# Shaping a minibinder for an Enterobacter RNase A-like protein

The target is an RNase A-like domain-containing protein from Enterobacter, possibly a single domain of it.

Target sequence: MRTRLTNRPTLSGSSTFYNRHIAEDAISRALKFNASYIRNWAKTARSGSKLNIDFFAGKEIGFGIESATGPIIKSHKLRVVLELQFYNNKPYYVLTAFPVLR

Starting minibinder, 72 residues: NPRVYMVSFYVEFSEDATPEEVRESMRDLKRIYRRLARLVGEDLVEDLKRRYREIMRALKRLLRRARRRELQ

In silico complex, binder last:
Amino acid sequence: MRTRLTNRPTLSGSSTFYNRHIAEDAISRALKFNASYIRNWAKTARSGSKLNIDFFAGKEIGFGIESATGPIIKSHKLRVVLELQFYNNKPYYVLTAFPVLR
Amino acid sequence: NPRVYMVSFYVEFSEDATPEEVRESMRDLKRIYRRLARLVGEDLVEDLKRRYREIMRALKRLLRRARRRELQ
């Protein structure tokens, strides 16, 4: 049904970690907790594939807003996006990570 | 060393946007940037600013296209 999203551009959400240290700790814990899942994905996925990891950090790690005038929303959860590279290395790398507001 | 992007902006665009609609989105983006920049730690401010500039450049290109459509 939906053929066109809006009549105008809108910014519908933005989020950030409080600081780099909190971000790095949260990402590291997310990767460690999901290590087996990531390893299996890396063995079977095609080069250039992406994997989304949602992880509840168990503490407040960041914040964001859903609209320009809306309230600040504090977050305890993050999404880490990995990308697989096949070239001479098995490792994936973190493409991006951000707090999830919902 | 590779940098993990710590900031997420979600923006929806319409190809039919008028110049005024694009300008309003640019104002909204600036407002959001200012609100986030006041709260984020000093070590992430540059990442936030870089992402803001990327999106603002995209909006400026959209604005130019929208103006051309109105002028025929």

The site centres on the target strand from Leu11 to Phe17. Around it lie a patch formed by Phe63, Ile65 and Ile72, the Ala68 loop, a helix bearing Arg20 and Glu24, and another strand from Tyr93 to Phe98.

All structures and outcomes here are computed, not measured. Each round alters the parent, the best design so far, and only improvements are carried forward.

## Round 1: Y10W

What is the expected effect of Y10W on binding?

Prediction: Essentially none. On the binder's strand, Tyr10 pairs its backbone with target Ser12 and Gly13. Tryptophan keeps the Gly13 bond and rests against Ser14 and Leu101 but loses the Ser12 bond, apparently an even trade.

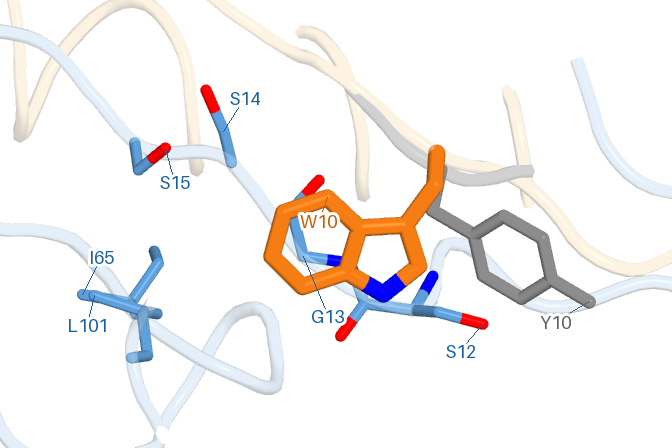
Y10W, with the old side chain gray, the new one orange, and target residues, including Gly13 and Leu101, blue. The close-ups each come from a single predicted structure, whose polar contacts are dashed; the text goes by what most predictions agree on, which may be fewer bonds.

## Round 2: I32W/L39V

What does I32W/L39V do to predicted affinity?

Prediction: It reduces it. In the binder's first helix, Ile32 meets target Leu11, Ile65 and Ala68, while Leu39 covers Phe63 and Ile72. The variant cannot be placed reliably. Tryptophan may be too bulky, or valine too short.

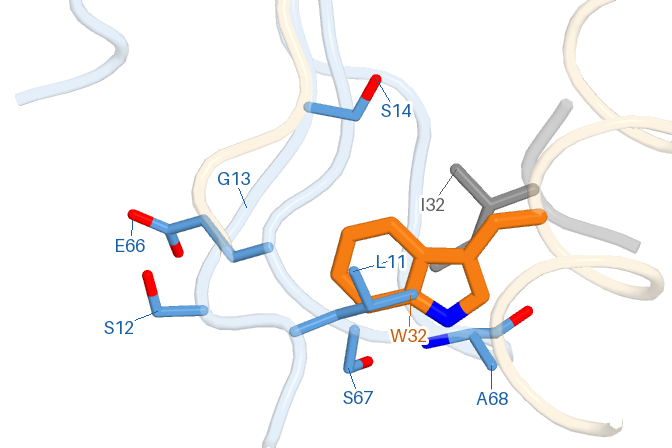
I32W beside target Leu11 and Ala68.

## Round 3: R35Y/L62F

Should we expect R35Y/L62F to leave binding intact or alter it?

Prediction: Alter it, for the worse. Binder Arg35, in the first helix, hydrogen-bonds to the backbone of target Ala68 and Gly70; Leu62, in the second, touches target Pro9. Tyrosine may be unable to replace arginine's bonds, though the new arrangement is uncertain.

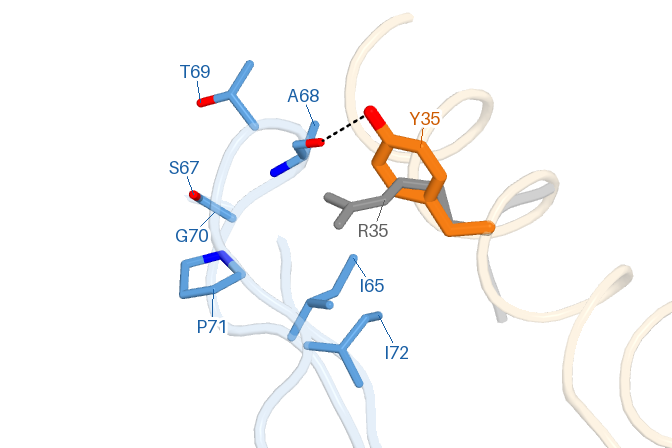
R35Y beside target Ile65, Ala68 and Gly70.

## Round 4: I32F/L44V

True or false: I32F/L44V is predicted to bind less well than the parent.

Prediction: True. Binder Ile32 sits against target Leu11 and Ile65, and the binder's loop residue Leu44 against Phe17, Asn19 and Arg20. No dependable pose emerges. Aromatic rings may crowd position 32, but neither ring is tested alone.

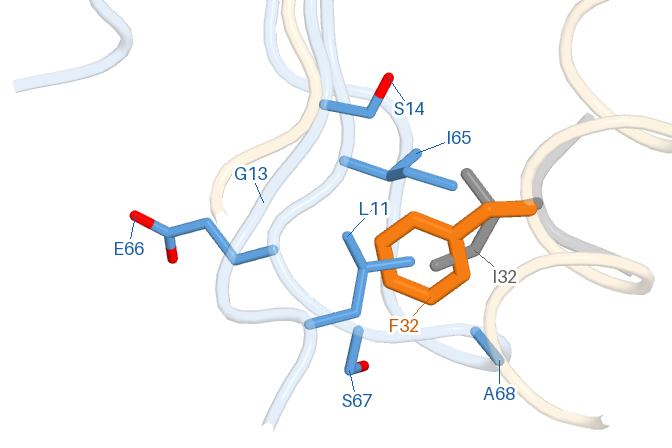
I32F beside target Leu11, Ile65 and Ala68.

## Round 5: Y5F/Y10F

Following Y5F/Y10F, how does modelled binding compare with the parent's?

Prediction: It is comparable. Binder loop position 5 keeps its backbone bonds to target Thr96 and Ala97, as position 10 does to Ser12 and Gly13. Both tyrosine hydroxyls seem dispensable here.

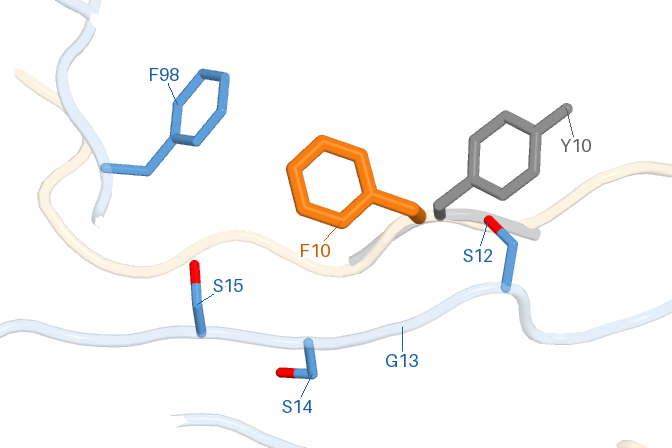
Y10F beside target Ser12, Gly13 and Phe98.

## Round 6: R35Y/D47E

What effect should R35Y/D47E have on binding?

Prediction: It is expected to diminish it. Binder Asp47, in the second helix, forms a salt bridge with target Arg20. Glutamate keeps the charge but adds length, while tyrosine again removes the arginine holding the target's Ala68 loop. Without a trustworthy pose, either could be responsible.

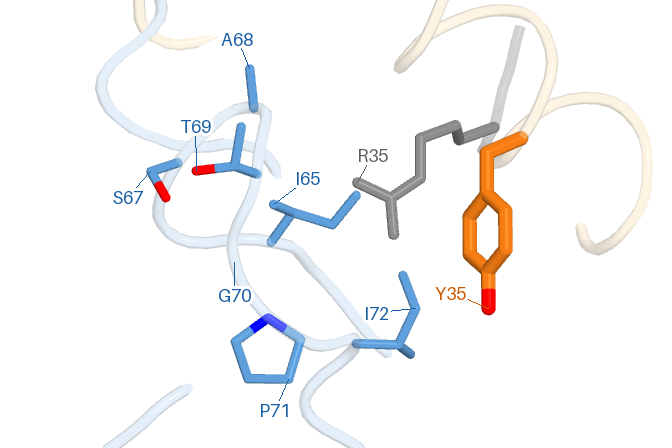
R35Y near target Ala68 and Gly70.

## Round 7: S8H

What does S8H do to computed affinity?

Prediction: It raises it, and S8H is carried forward. Like serine, histidine on the binder's strand pairs with target Ser15 and touches Phe98, and its backbone gains a bond to Ser14. The polar ring may seat the strand better.

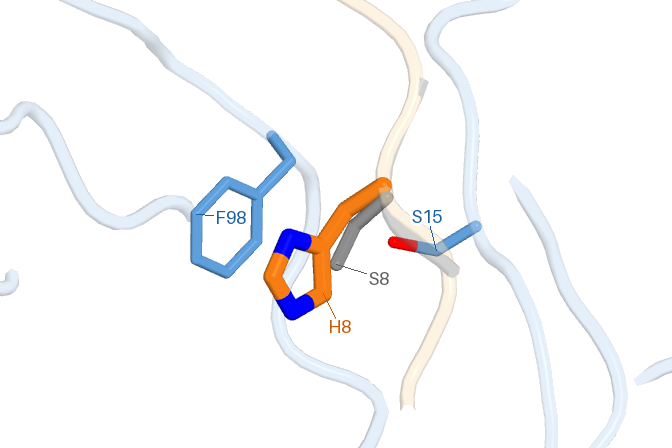
S8H beside target Ser15 and Phe98.

## Round 8: D28E/L36M

Is D28E/L36M expected to preserve binding or shift it?

Prediction: Shift it, greatly for the better, and both changes are kept. In the binder's first helix, position 28 moves from target Ala68 to Leu11. Binder Leu36 touches target Ser14 and Phe63, whereas methionine spans Ser14, Ser15, Thr16 and Ile65. Its flexible chain may fit the strand more closely, although the two changes share the credit.

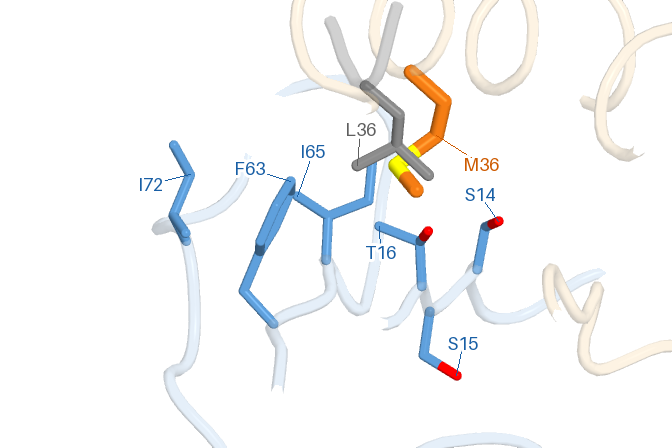
L36M among target Ser14, Thr16, Phe63 and Ile65.

## Round 9: L39T

True or false: with L39T, modelled binding falls short of the parent's.

Prediction: True, by a wide margin. Binder Leu39 covers target Phe63 and Ile72, but threonine reaches only Phe63. A short, polar side chain probably leaves this hydrophobic patch poorly buried.

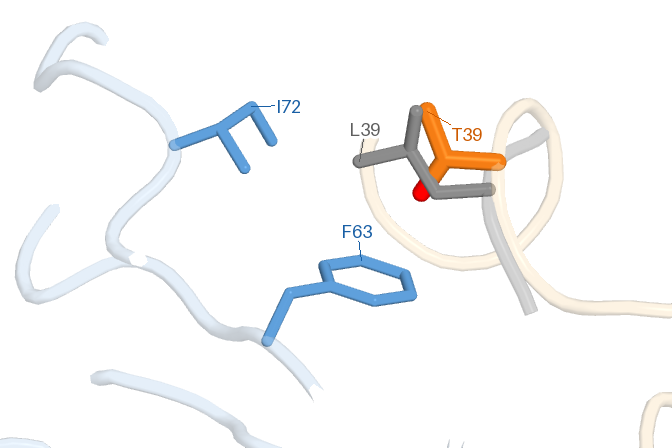
L39T beside target Phe63 and Ile72.

## Round 10: Y10W

How does Y10W compare with the present parent in predicted binding?

Prediction: It binds better and becomes the parent. Binder Tyr10 by now hydrogen-bonds to target Ser15 and Pro99. Tryptophan gives up those bonds and lies across Ser12, Gly13, Ser14 and Leu101. Backbone pairing also shifts: binder Met6 bonds to target Phe17, and binder Glu12 moves from target Thr10 to Leu11. Since Y10W is neutral in round 1, its benefit seems to depend on the intervening changes.

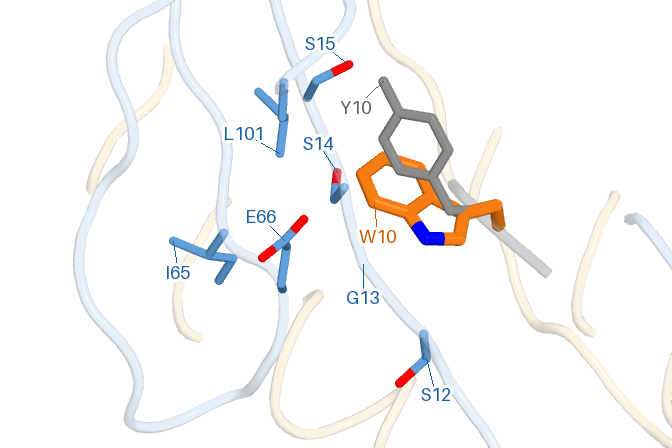
Y10W beside target Ser12, Gly13, Ser14 and Leu101.

## Round 11: H8L

What is the expected effect of H8L?

Prediction: Binding is expected to diminish sharply. Leucine keeps the bond to target Ser14 but loses Ser15 and Phe98, and binder Met6 leaves target Phe17 and Ala23. Serine and histidine both hold the Ser15 pairing, suggesting that this position prefers a polar side chain.

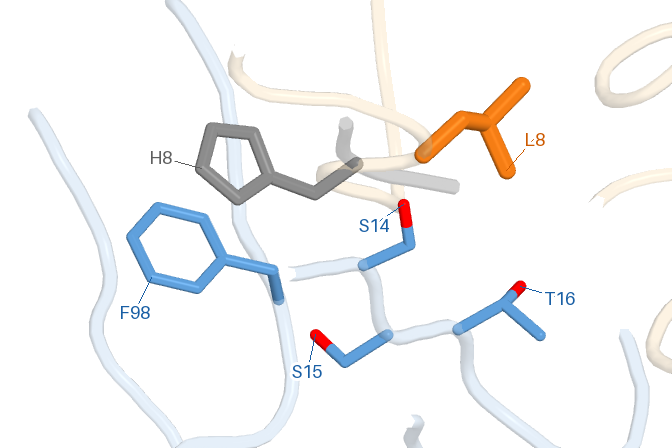
H8L beside target Ser14, Ser15 and Phe98.

## Round 12: M6Y/G41S

What does M6Y/G41S do to modelled affinity?

Prediction: It raises it, so both loop changes stay. Binder Met6 contacts target Phe17 and Ala23. Tyrosine adds Arg20, Ile27 and a hydrogen bond to Glu24, as suits a broad ring with a polar tip. Binder Gly41 grazes target Tyr18, while serine rests on Asn19. Neither contribution is isolated.

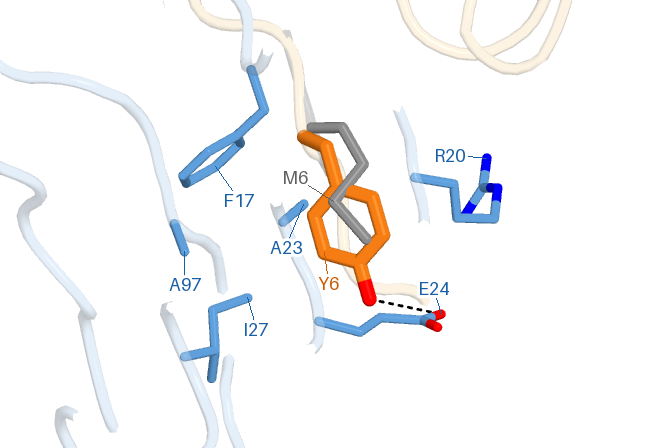
M6Y among target Phe17, Arg20, Glu24 and Ile27.

## Round 13: S14P

Should we expect S14P to alter binding or leave it intact?

Prediction: Leave it intact. The binder's loop residue Ser14 has no lasting target contact, and proline only brushes target Arg8, so little seems at stake.

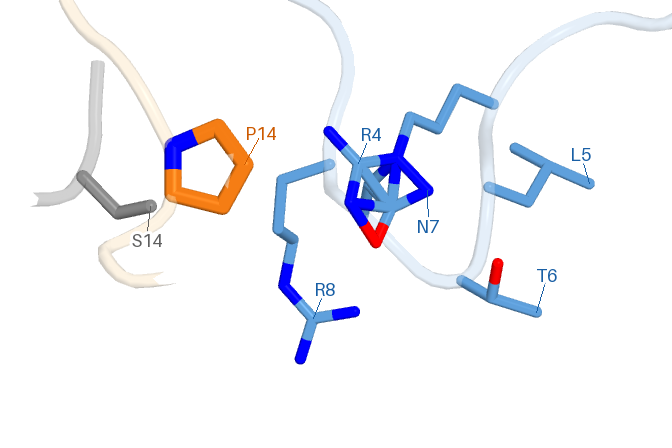
S14P near target Asn7 and Arg8.

## Round 14: V7N

True or false: V7N lowers predicted binding relative to the parent.

Prediction: True. Binder Val7 skims target Ser14 to Thr16, while asparagine contacts Thr16 and pairs with the Ala97 backbone. These gains do not explain the decline. Valine's greater preference for strands may matter, or the lost bond between binder Ser25 and target Thr10.

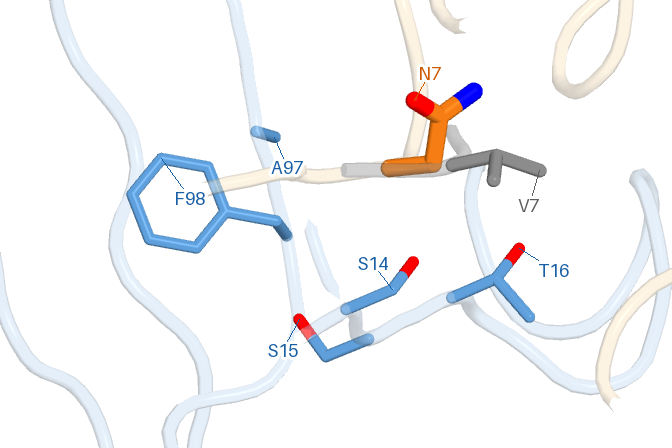
V7N beside target Thr16 and Ala97.

## Round 15: V4L/E21K

Following V4L/E21K, how does computed binding compare with the parent's?

Prediction: It is similar. At binder loop position 4, leucine covers target Val94 and Thr96 as valine does. In the first helix, reversing the charge at position 21 removes only a glancing contact with target Thr10.

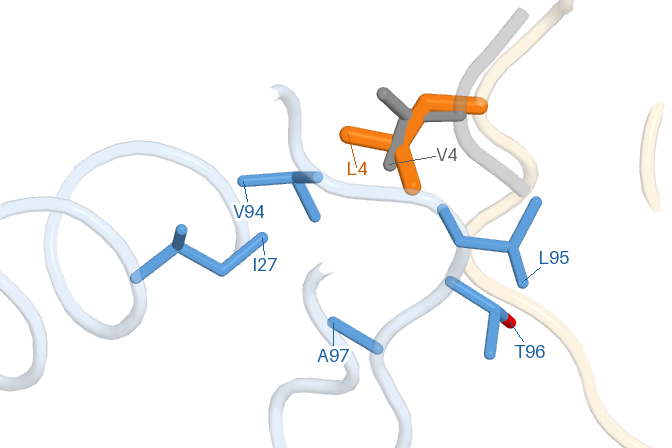
V4L beside target Val94 and Thr96.

## Round 16: R3P

What effect on binding is expected from R3P?

Prediction: No appreciable one. The binder's loop residue Arg3 sits near the like-charged target Arg20. Proline removes that charge and grazes target Leu95, so any repulsion is probably minor.

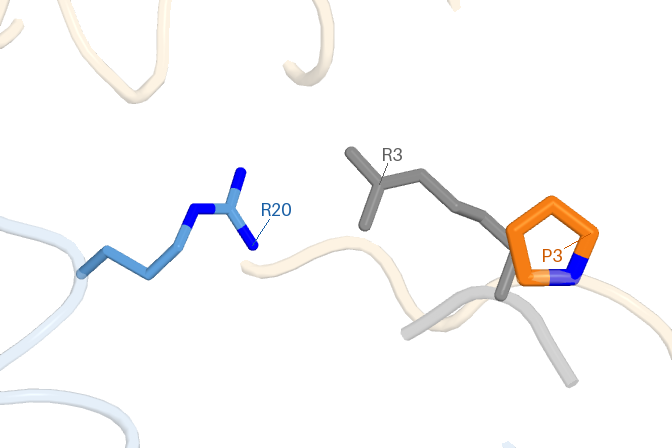
R3P near target Arg20.

## Round 17: E15D/K49V

What does E15D/K49V do to predicted affinity?

Prediction: It leaves it about the same. Binder positions 15, in a loop, and 49, in the second helix, make no persistent target contact before or after.

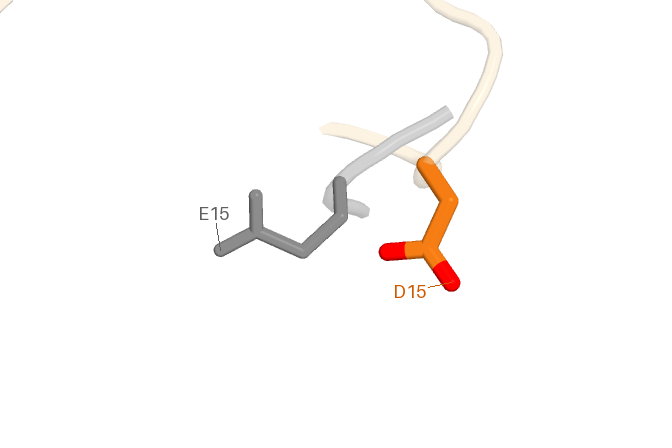
E15D, with no target residue near enough to draw.

## Round 18: V7N/Y33F

Is V7N/Y33F expected to leave binding intact or alter it?

Prediction: Alter it, for the worse. Binder Asn7 again pairs with target Ala97, while position 33 in the first helix stays off the interface. Binder Tyr6 and Met36 lose packing against target Glu24 and Ile65, respectively. Round 14 makes V7N the likely cause.

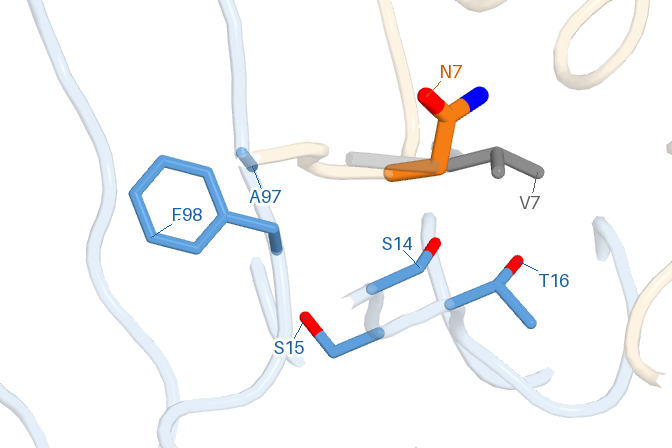
V7N near target Thr16, Ala97 and Phe98.

## Round 19: R3K

True or false: with R3K, modelled binding no longer matches the parent's.

Prediction: False; it is about equal. Lysine keeps the binder's positive charge and lightly touches target Leu95, whereas arginine lies near Arg20. As with proline, the position appears tolerant.

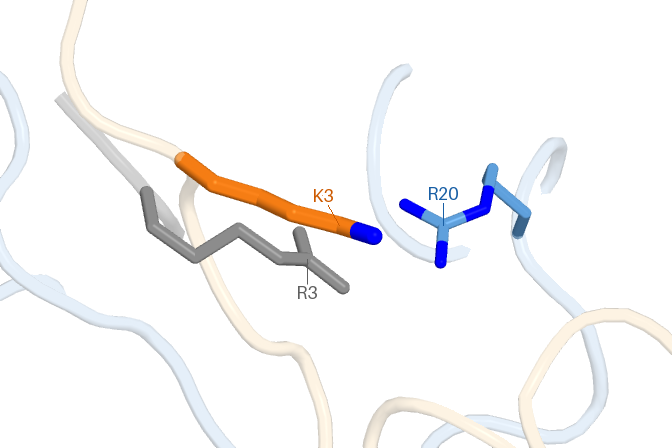
R3K near target Arg20.

## What the target wants

The best design comes from round 12 and carries M6Y/S8H/Y10W/D28E/L36M/G41S. It is predicted to bind far better than the start, with a confidently modelled interface.

Final sequence: NPRVYYVHFWVEFSEDATPEEVRESMRELKRIYRRMARLVSEDLVEDLKRRYREIMRALKRLLRRARRRELQ

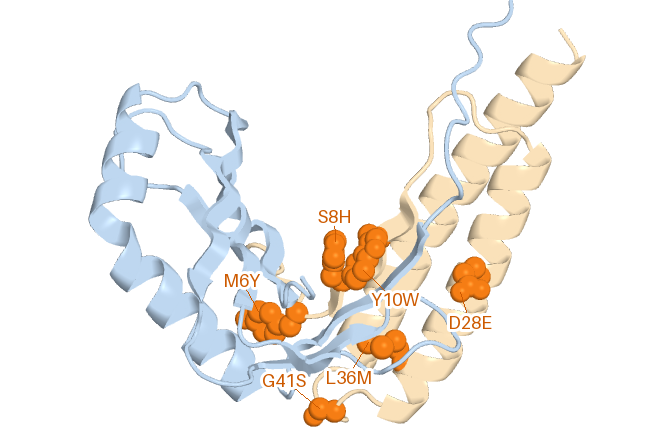
The final complex, with the target pale blue, the binder pale orange and the changed side chains as orange spheres.

The predictions favor a binder strand that pairs with the target's Leu11 to Phe17 strand, with valine at 7, histidine at 8 against target Phe98 and, in this setting, tryptophan at 10 against Leu101. Just before it, tyrosine at 6, introduced together with serine at 41, reaches target Glu24.

Along the binder's first helix, they favor aliphatic or flexible hydrophobic side chains, Ile32, Met36 (introduced with Glu28) and Leu39, over target Phe63, Ile65 and Ile72. They also favor keeping binder Arg35 on the target's Ala68 loop, and binder Leu44 and Asp47 beside target Arg20.

They argue against asparagine at 7, leucine at 8 and threonine at 39, and more tentatively against aromatic rings at 32 and 35, which appear only in paired changes. Binder positions 3, 14, 15, 21 and 49 seem to tolerate the changes tried.